The starting design was a helical minibinder of 63 residues, set against a mostly helical surface of the flagellar secretion chaperone FliS from Desulfovibrionales.

Target sequence: MYSNAARAYFSTKVNTTSQEELVVMLFEAAIKFLEQAKIKIEEKDYQEKGNAISKTLDIIAELDSSLNTERGGEVAQNLHALYQFCQSRLLMANLKMDVQIIDEVIGMLKEVGSAFAEVIQSQKLK

Starting design: ELTKKEREKIYREYGIWDVILFQVQGVLFRRQGKNKEEIRKELKKLGVPDEVIEEVLEFLDKI

The binder's second helix supplied most of the interface. Its W17, I20, L21 and V24 lay along a largely hydrophobic stretch of the target that included V23, V75, F116 and V119, while its R31 reached target S114 and E118. Binder L46 and F59 added contacts from the third and fourth helices. All structures and effects on binding described here were computed, not measured.

The first candidate carried V48S, at a binder loop valine that only grazed target V75. With serine swapped in, the binder ended up weaker in prediction, and the start remained the working design. S48 made no lasting contact, binder L21 traded target L67 and V75 for F116, and binder W17 lost its hydrogen bond to the backbone of target S66. The valine may have helped position its neighbours.

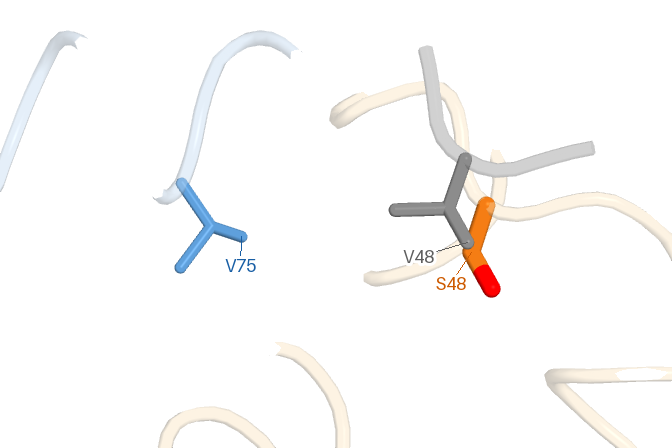
V48S beside target V75, with the old side chain gray, the new one orange and target residues blue. Throughout, dashed lines are the polar contacts of just the one model drawn; the description keeps to bonds found in a majority of the models.

Y11E replaced a first-helix tyrosine that brushed target K126. In the model, the edit appeared to leave the binder no better or worse at binding, and it was not kept. The glutamate found no steady partner, so an opposite charge near the lysine was evidently not enough to form a salt bridge.

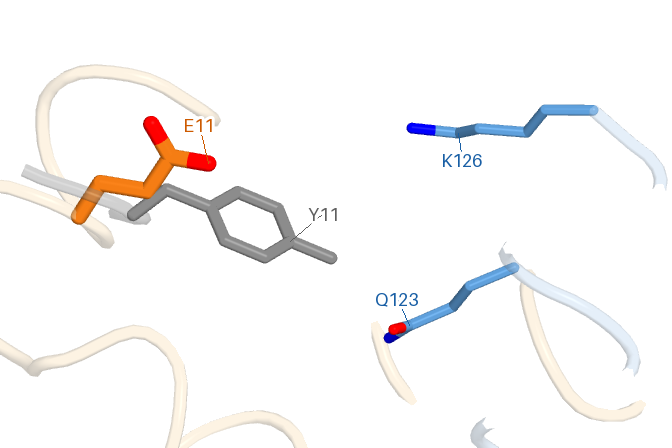
Y11E with target Q123 and K126.

V24I enlarged a valine in the middle of the second helix, nestled against target A115, F116 and V119. Placed in the working design, it shifted predicted binding very unfavorably. The complex could no longer be modelled with confidence, which suggested a site too tight for even one more carbon.

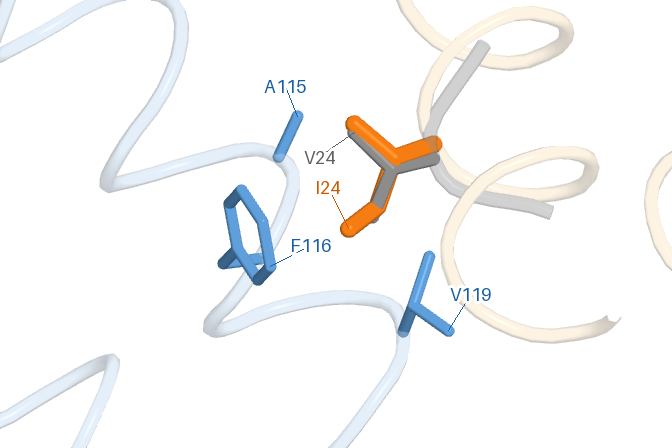
V24I among target A115, F116 and V119.

I20L altered a binder residue one turn away, in contact with target E20, F116, V119 and Q123. Relative to the working design, predicted affinity was neither raised nor lowered, and isoleucine stayed. Leucine held on to target E20 and F116 and exchanged V119 and Q123 for I120, apparently an even trade between similar hydrophobic side chains.

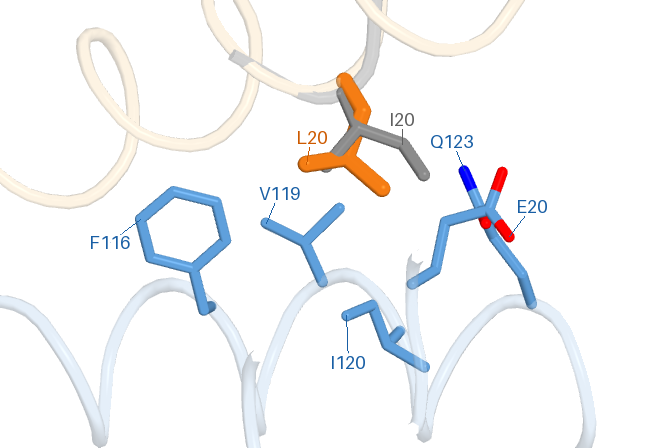
I20L with target E20, F116, V119, I120 and Q123.

L46K put a charge in the third helix, where leucine had rested on target E74 and V75. The swap gave a binder predicted to be weaker. Lysine kept those contacts and added both a salt bridge and a backbone hydrogen bond with E74. These polar gains may not have repaid the cost of shedding water and losing leucine's hydrophobic bulk.

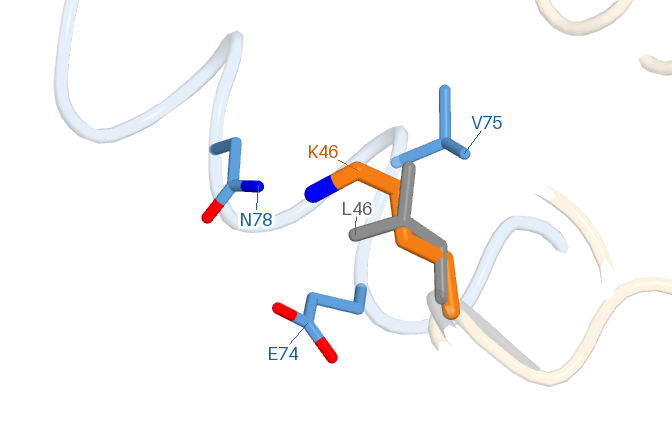
L46K with target E74, V75 and N78.

V48Y brought an aromatic ring to the binder loop position at the fringe of target V75. In the model, it left the binder far worse at binding. Tyrosine did settle against V75, but binder L21 and F22 both lost touch with that residue, and L21 also left target A76. Taken with serine, this suggested that a modest hydrophobic side chain best supported the surrounding packing.

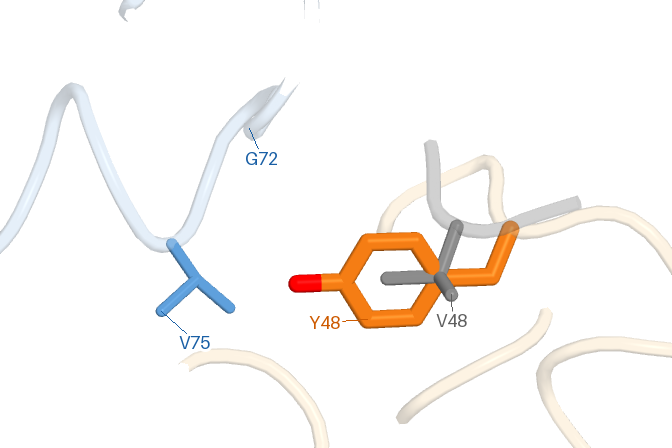
V48Y with target G72 and V75.

V24P substituted proline for the binder valine facing target A115, F116 and V119. In the working design, it moved computed binding sharply for the worse. No reliable bound arrangement emerged. Proline lacks the amide hydrogen that a helix uses, so it probably disturbed the backbone as well as the close fit.

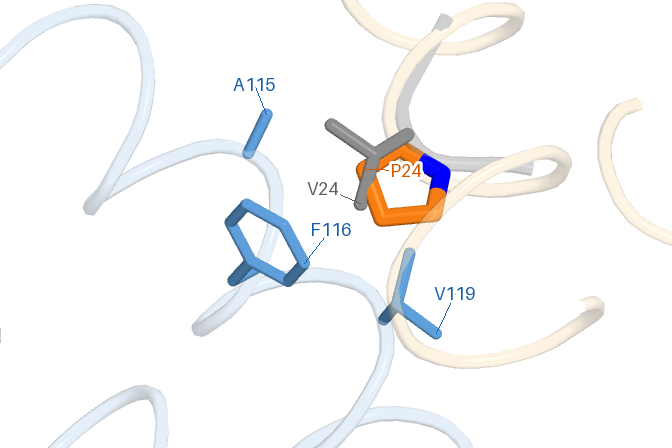
V24P among target A115, F116 and V119.

I20Q introduced an amide where the binder's isoleucine met target E20, F116, V119 and Q123. Expected affinity fell below that of the working design. Glutamine stayed on target V119 and hydrogen-bonded to Q123 but gave up E20 and F116. Since leucine had been tolerated, hydrophobic contact with F116 seemed more valuable than the new bond.

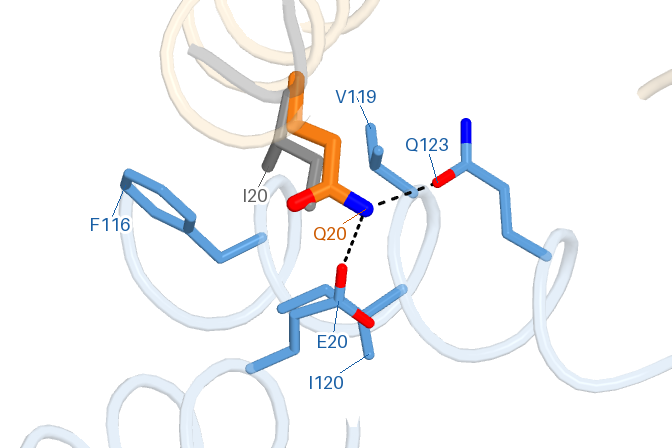
I20Q with target E20, F116, V119, I120 and Q123.

Q25I changed a second-helix glutamine that leaned on target V75. With isoleucine in place, the binder came out weaker in prediction. I25 still met V75, and binder Y11 gained a hydrogen bond to target Q123, but binder L21 lost target V75 and A76. The stiffer, branched side chain may have unsettled its neighbour.

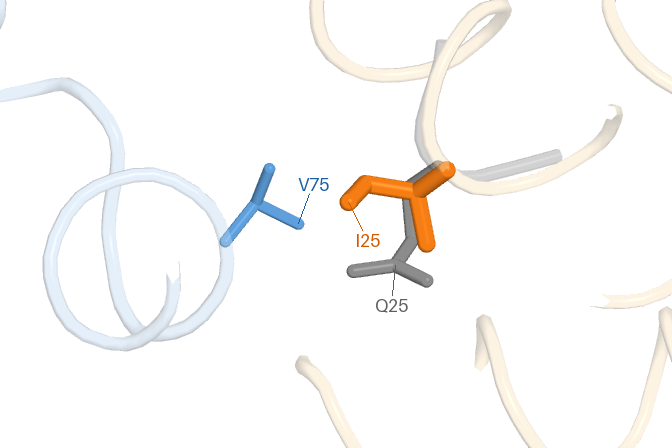
Q25I beside target V75.

Q25Y replaced the same glutamine, beside target V75, with a larger residue. The modelled binder appeared much worse at binding. Tyrosine reached beyond V75 to target N78 and L79, hydrogen-bonding to N78 and the backbone of L79, while binder L21 again lost V75 and binder I20 lost target Q123. As with isoleucine, disturbed packing along the helix probably outweighed the gains.

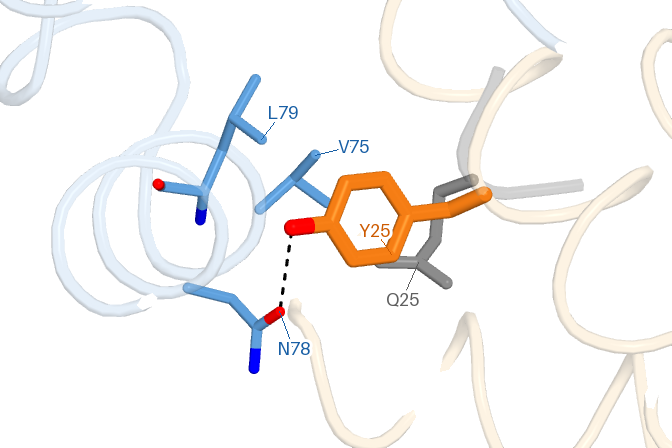
Q25Y with target V75, N78 and L79.

V24D set an acid where the binder's valine touched target A115, F116 and V119. The edit shifted predicted binding very unfavorably, and the binder could not be placed with any certainty. Burying a charge among those side chains would be costly. Together with isoleucine and proline, the result pointed to a need for a small hydrophobic residue on an intact helix.

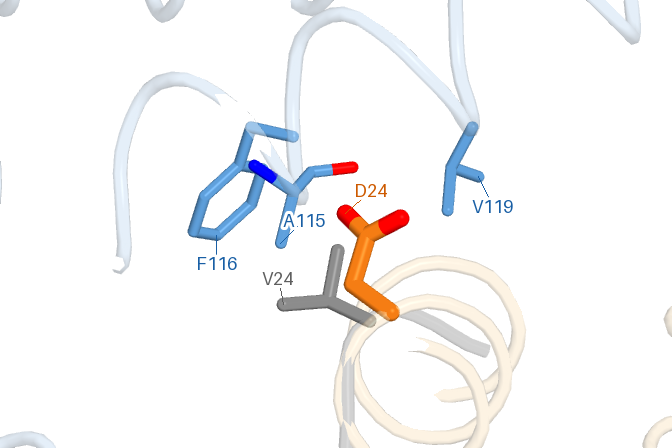
V24D laid onto the earlier design's pose, with target A115, F116 and V119.

R31Q shortened a second-helix arginine that formed a salt bridge with target E118, lay against A115, and hydrogen-bonded to S114 and the backbone of E111. Relative to the working design, computed affinity was greatly lowered. There was no trustworthy complex to inspect, but glutamine presumably lacked the reach and charge to sustain that network.

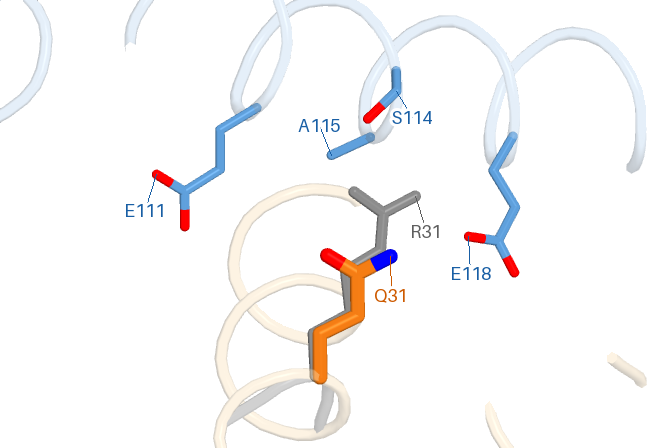
R31Q laid onto the earlier design's pose, with target E111, S114, A115 and E118.

E55D trimmed a fourth-helix glutamate that had no stable contact with the target. With aspartate swapped in, the binder was predicted to be weaker. D55 made no steady contact either, and the interface did not explain the loss.

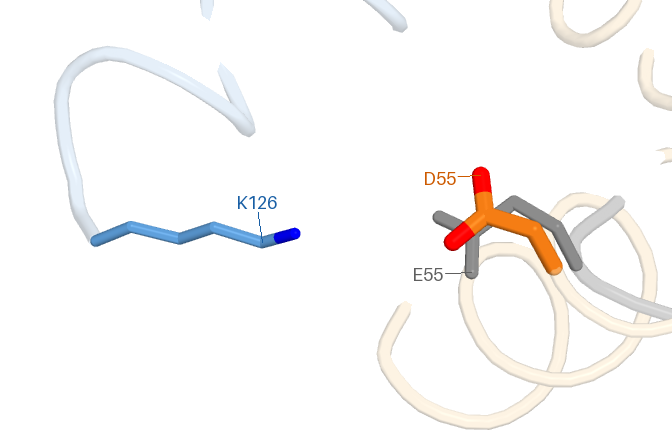
E55D with target K126.

R31L put a hydrophobic residue in place of the binder arginine that engaged target E111, S114, A115 and E118. In the model, it left the binder far worse at binding, with no dependable placement on the target. Neither a neutral amide nor a hydrocarbon had substituted for arginine, which implied that its long, charged side chain mattered.

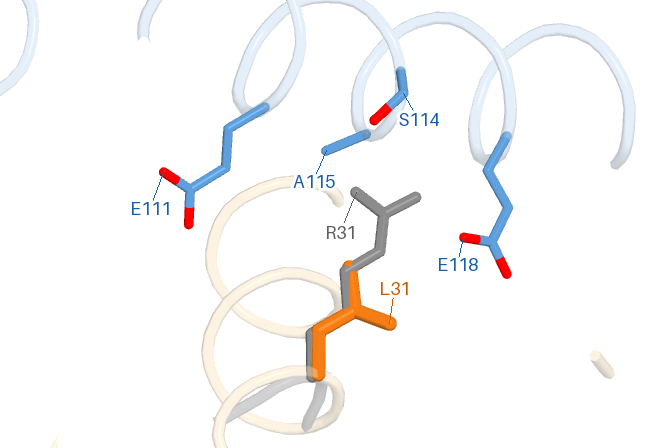
R31L laid onto the earlier design's pose, with target E111, S114, A115 and E118.

Y14H exchanged a first-helix tyrosine that lightly touched target R71. Placed in the working design, it left predicted binding about where it was and was not carried forward. H14 hydrogen-bonded to R71 through its backbone, while binder I20 lost target Q123, changes that may have offset each other.

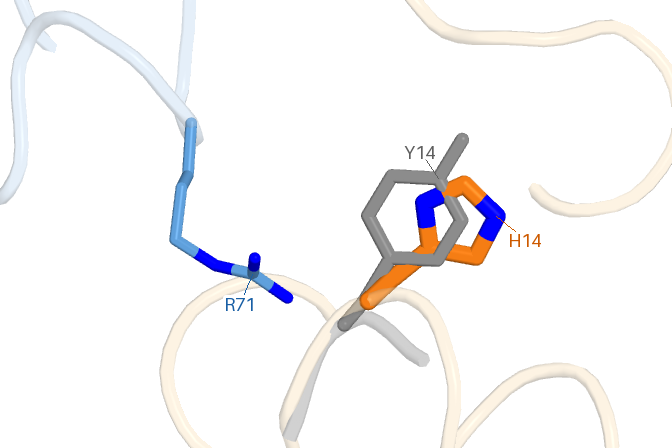
Y14H beside target R71, with the old binder laid onto the new pose.

V27L lengthened a second-helix valine that sat against target A115. Predicted affinity was raised, and this candidate became the working design. Leucine kept A115 and extended to target E118, and binder F59 gained contact with target Q123, although binder R31 lost its bond to the backbone of target S114. The longer side chain probably filled space that valine had left open.

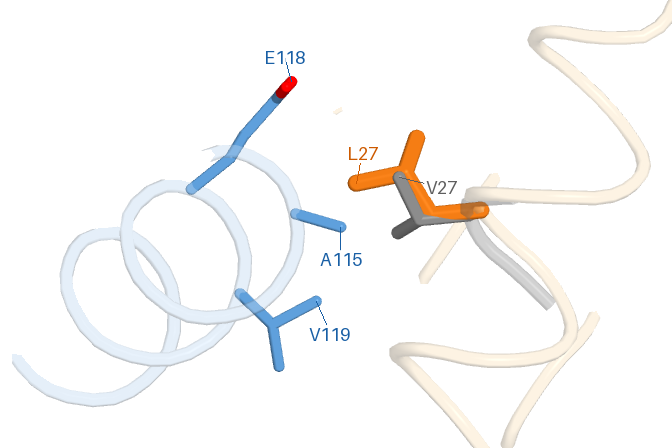
V27L with target A115, E118 and V119.

W17L, made on top of V27L, replaced a second-helix tryptophan lying against target E20, V23 and F116. With leucine swapped in, the binder ended up stronger in prediction, and the edit joined the working design. L17 touched target Q19 and E20, leaving V23 and F116, and binder I63 lost target E118. The contacts alone did not explain the gain, though a smaller side chain may have let the helix seat more comfortably.

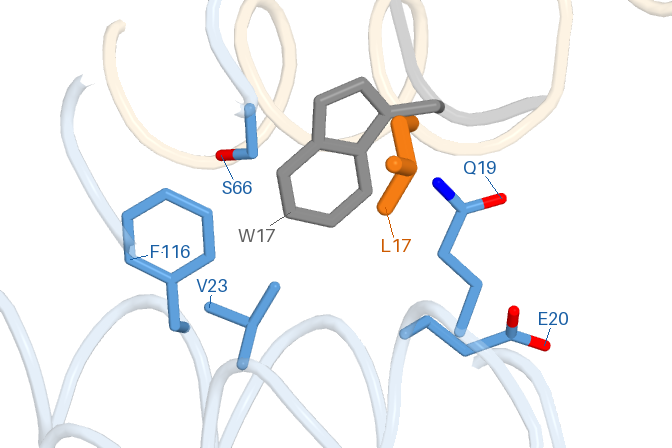
W17L with target Q19, E20, V23, S66 and F116.

Q23A cut back a second-helix glutamine that touched target V119 and hydrogen-bonded to target Q123. In the model, it appeared to leave the binder worse at binding than the working design, and it was dropped. Alanine kept V119 but could not make the bond. Binder Y11 also lost a hydrogen bond to Q123, and binder F59 left target V119 and S122, while binder I63 gained those residues and E118. The glutamine probably helped organize this edge of the interface.

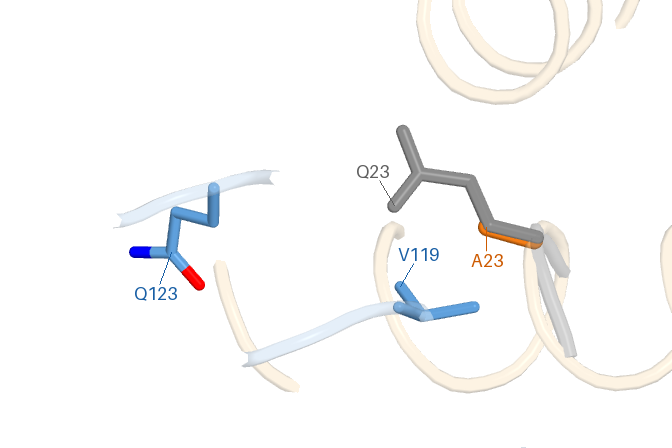
Q23A with target V119 and Q123.

The best design overall was W17L+V27L, which had a confidently modelled interface and was predicted to bind far better than the start.

Final design: ELTKKEREKIYREYGILDVILFQVQGLLFRRQGKNKEEIRKELKKLGVPDEVIEEVLEFLDKI

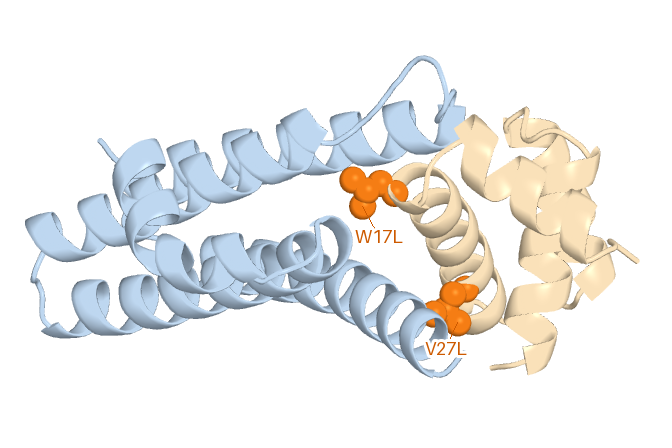
The final complex, with the target pale blue, the binder pale orange and the side chains of W17L+V27L as orange spheres.

For this target, the predictions favored a binder helix with closely fitted hydrophobic side chains and particular polar anchors. Binder position 24 called for valine against target A115, F116 and V119, and position 20 for isoleucine or leucine against F116. Leucine was preferred to valine at binder position 27 and to tryptophan at 17, so the best size depended on the site. The favored anchors were binder R31, paired with target S114 and E118, and binder Q23, bonded to target Q123.

Around target V75, the predictions favored leaving binder L21 and F22 undisturbed, with Q25, L46 and V48 retained around them. They argued against extra bulk, proline or an acid at binder position 24, loss of the arginine at 31, tyrosine at 25 or 48, and trading hydrophobic side chains at 20 or 46 for polar ones, even where a new hydrogen bond or salt bridge resulted.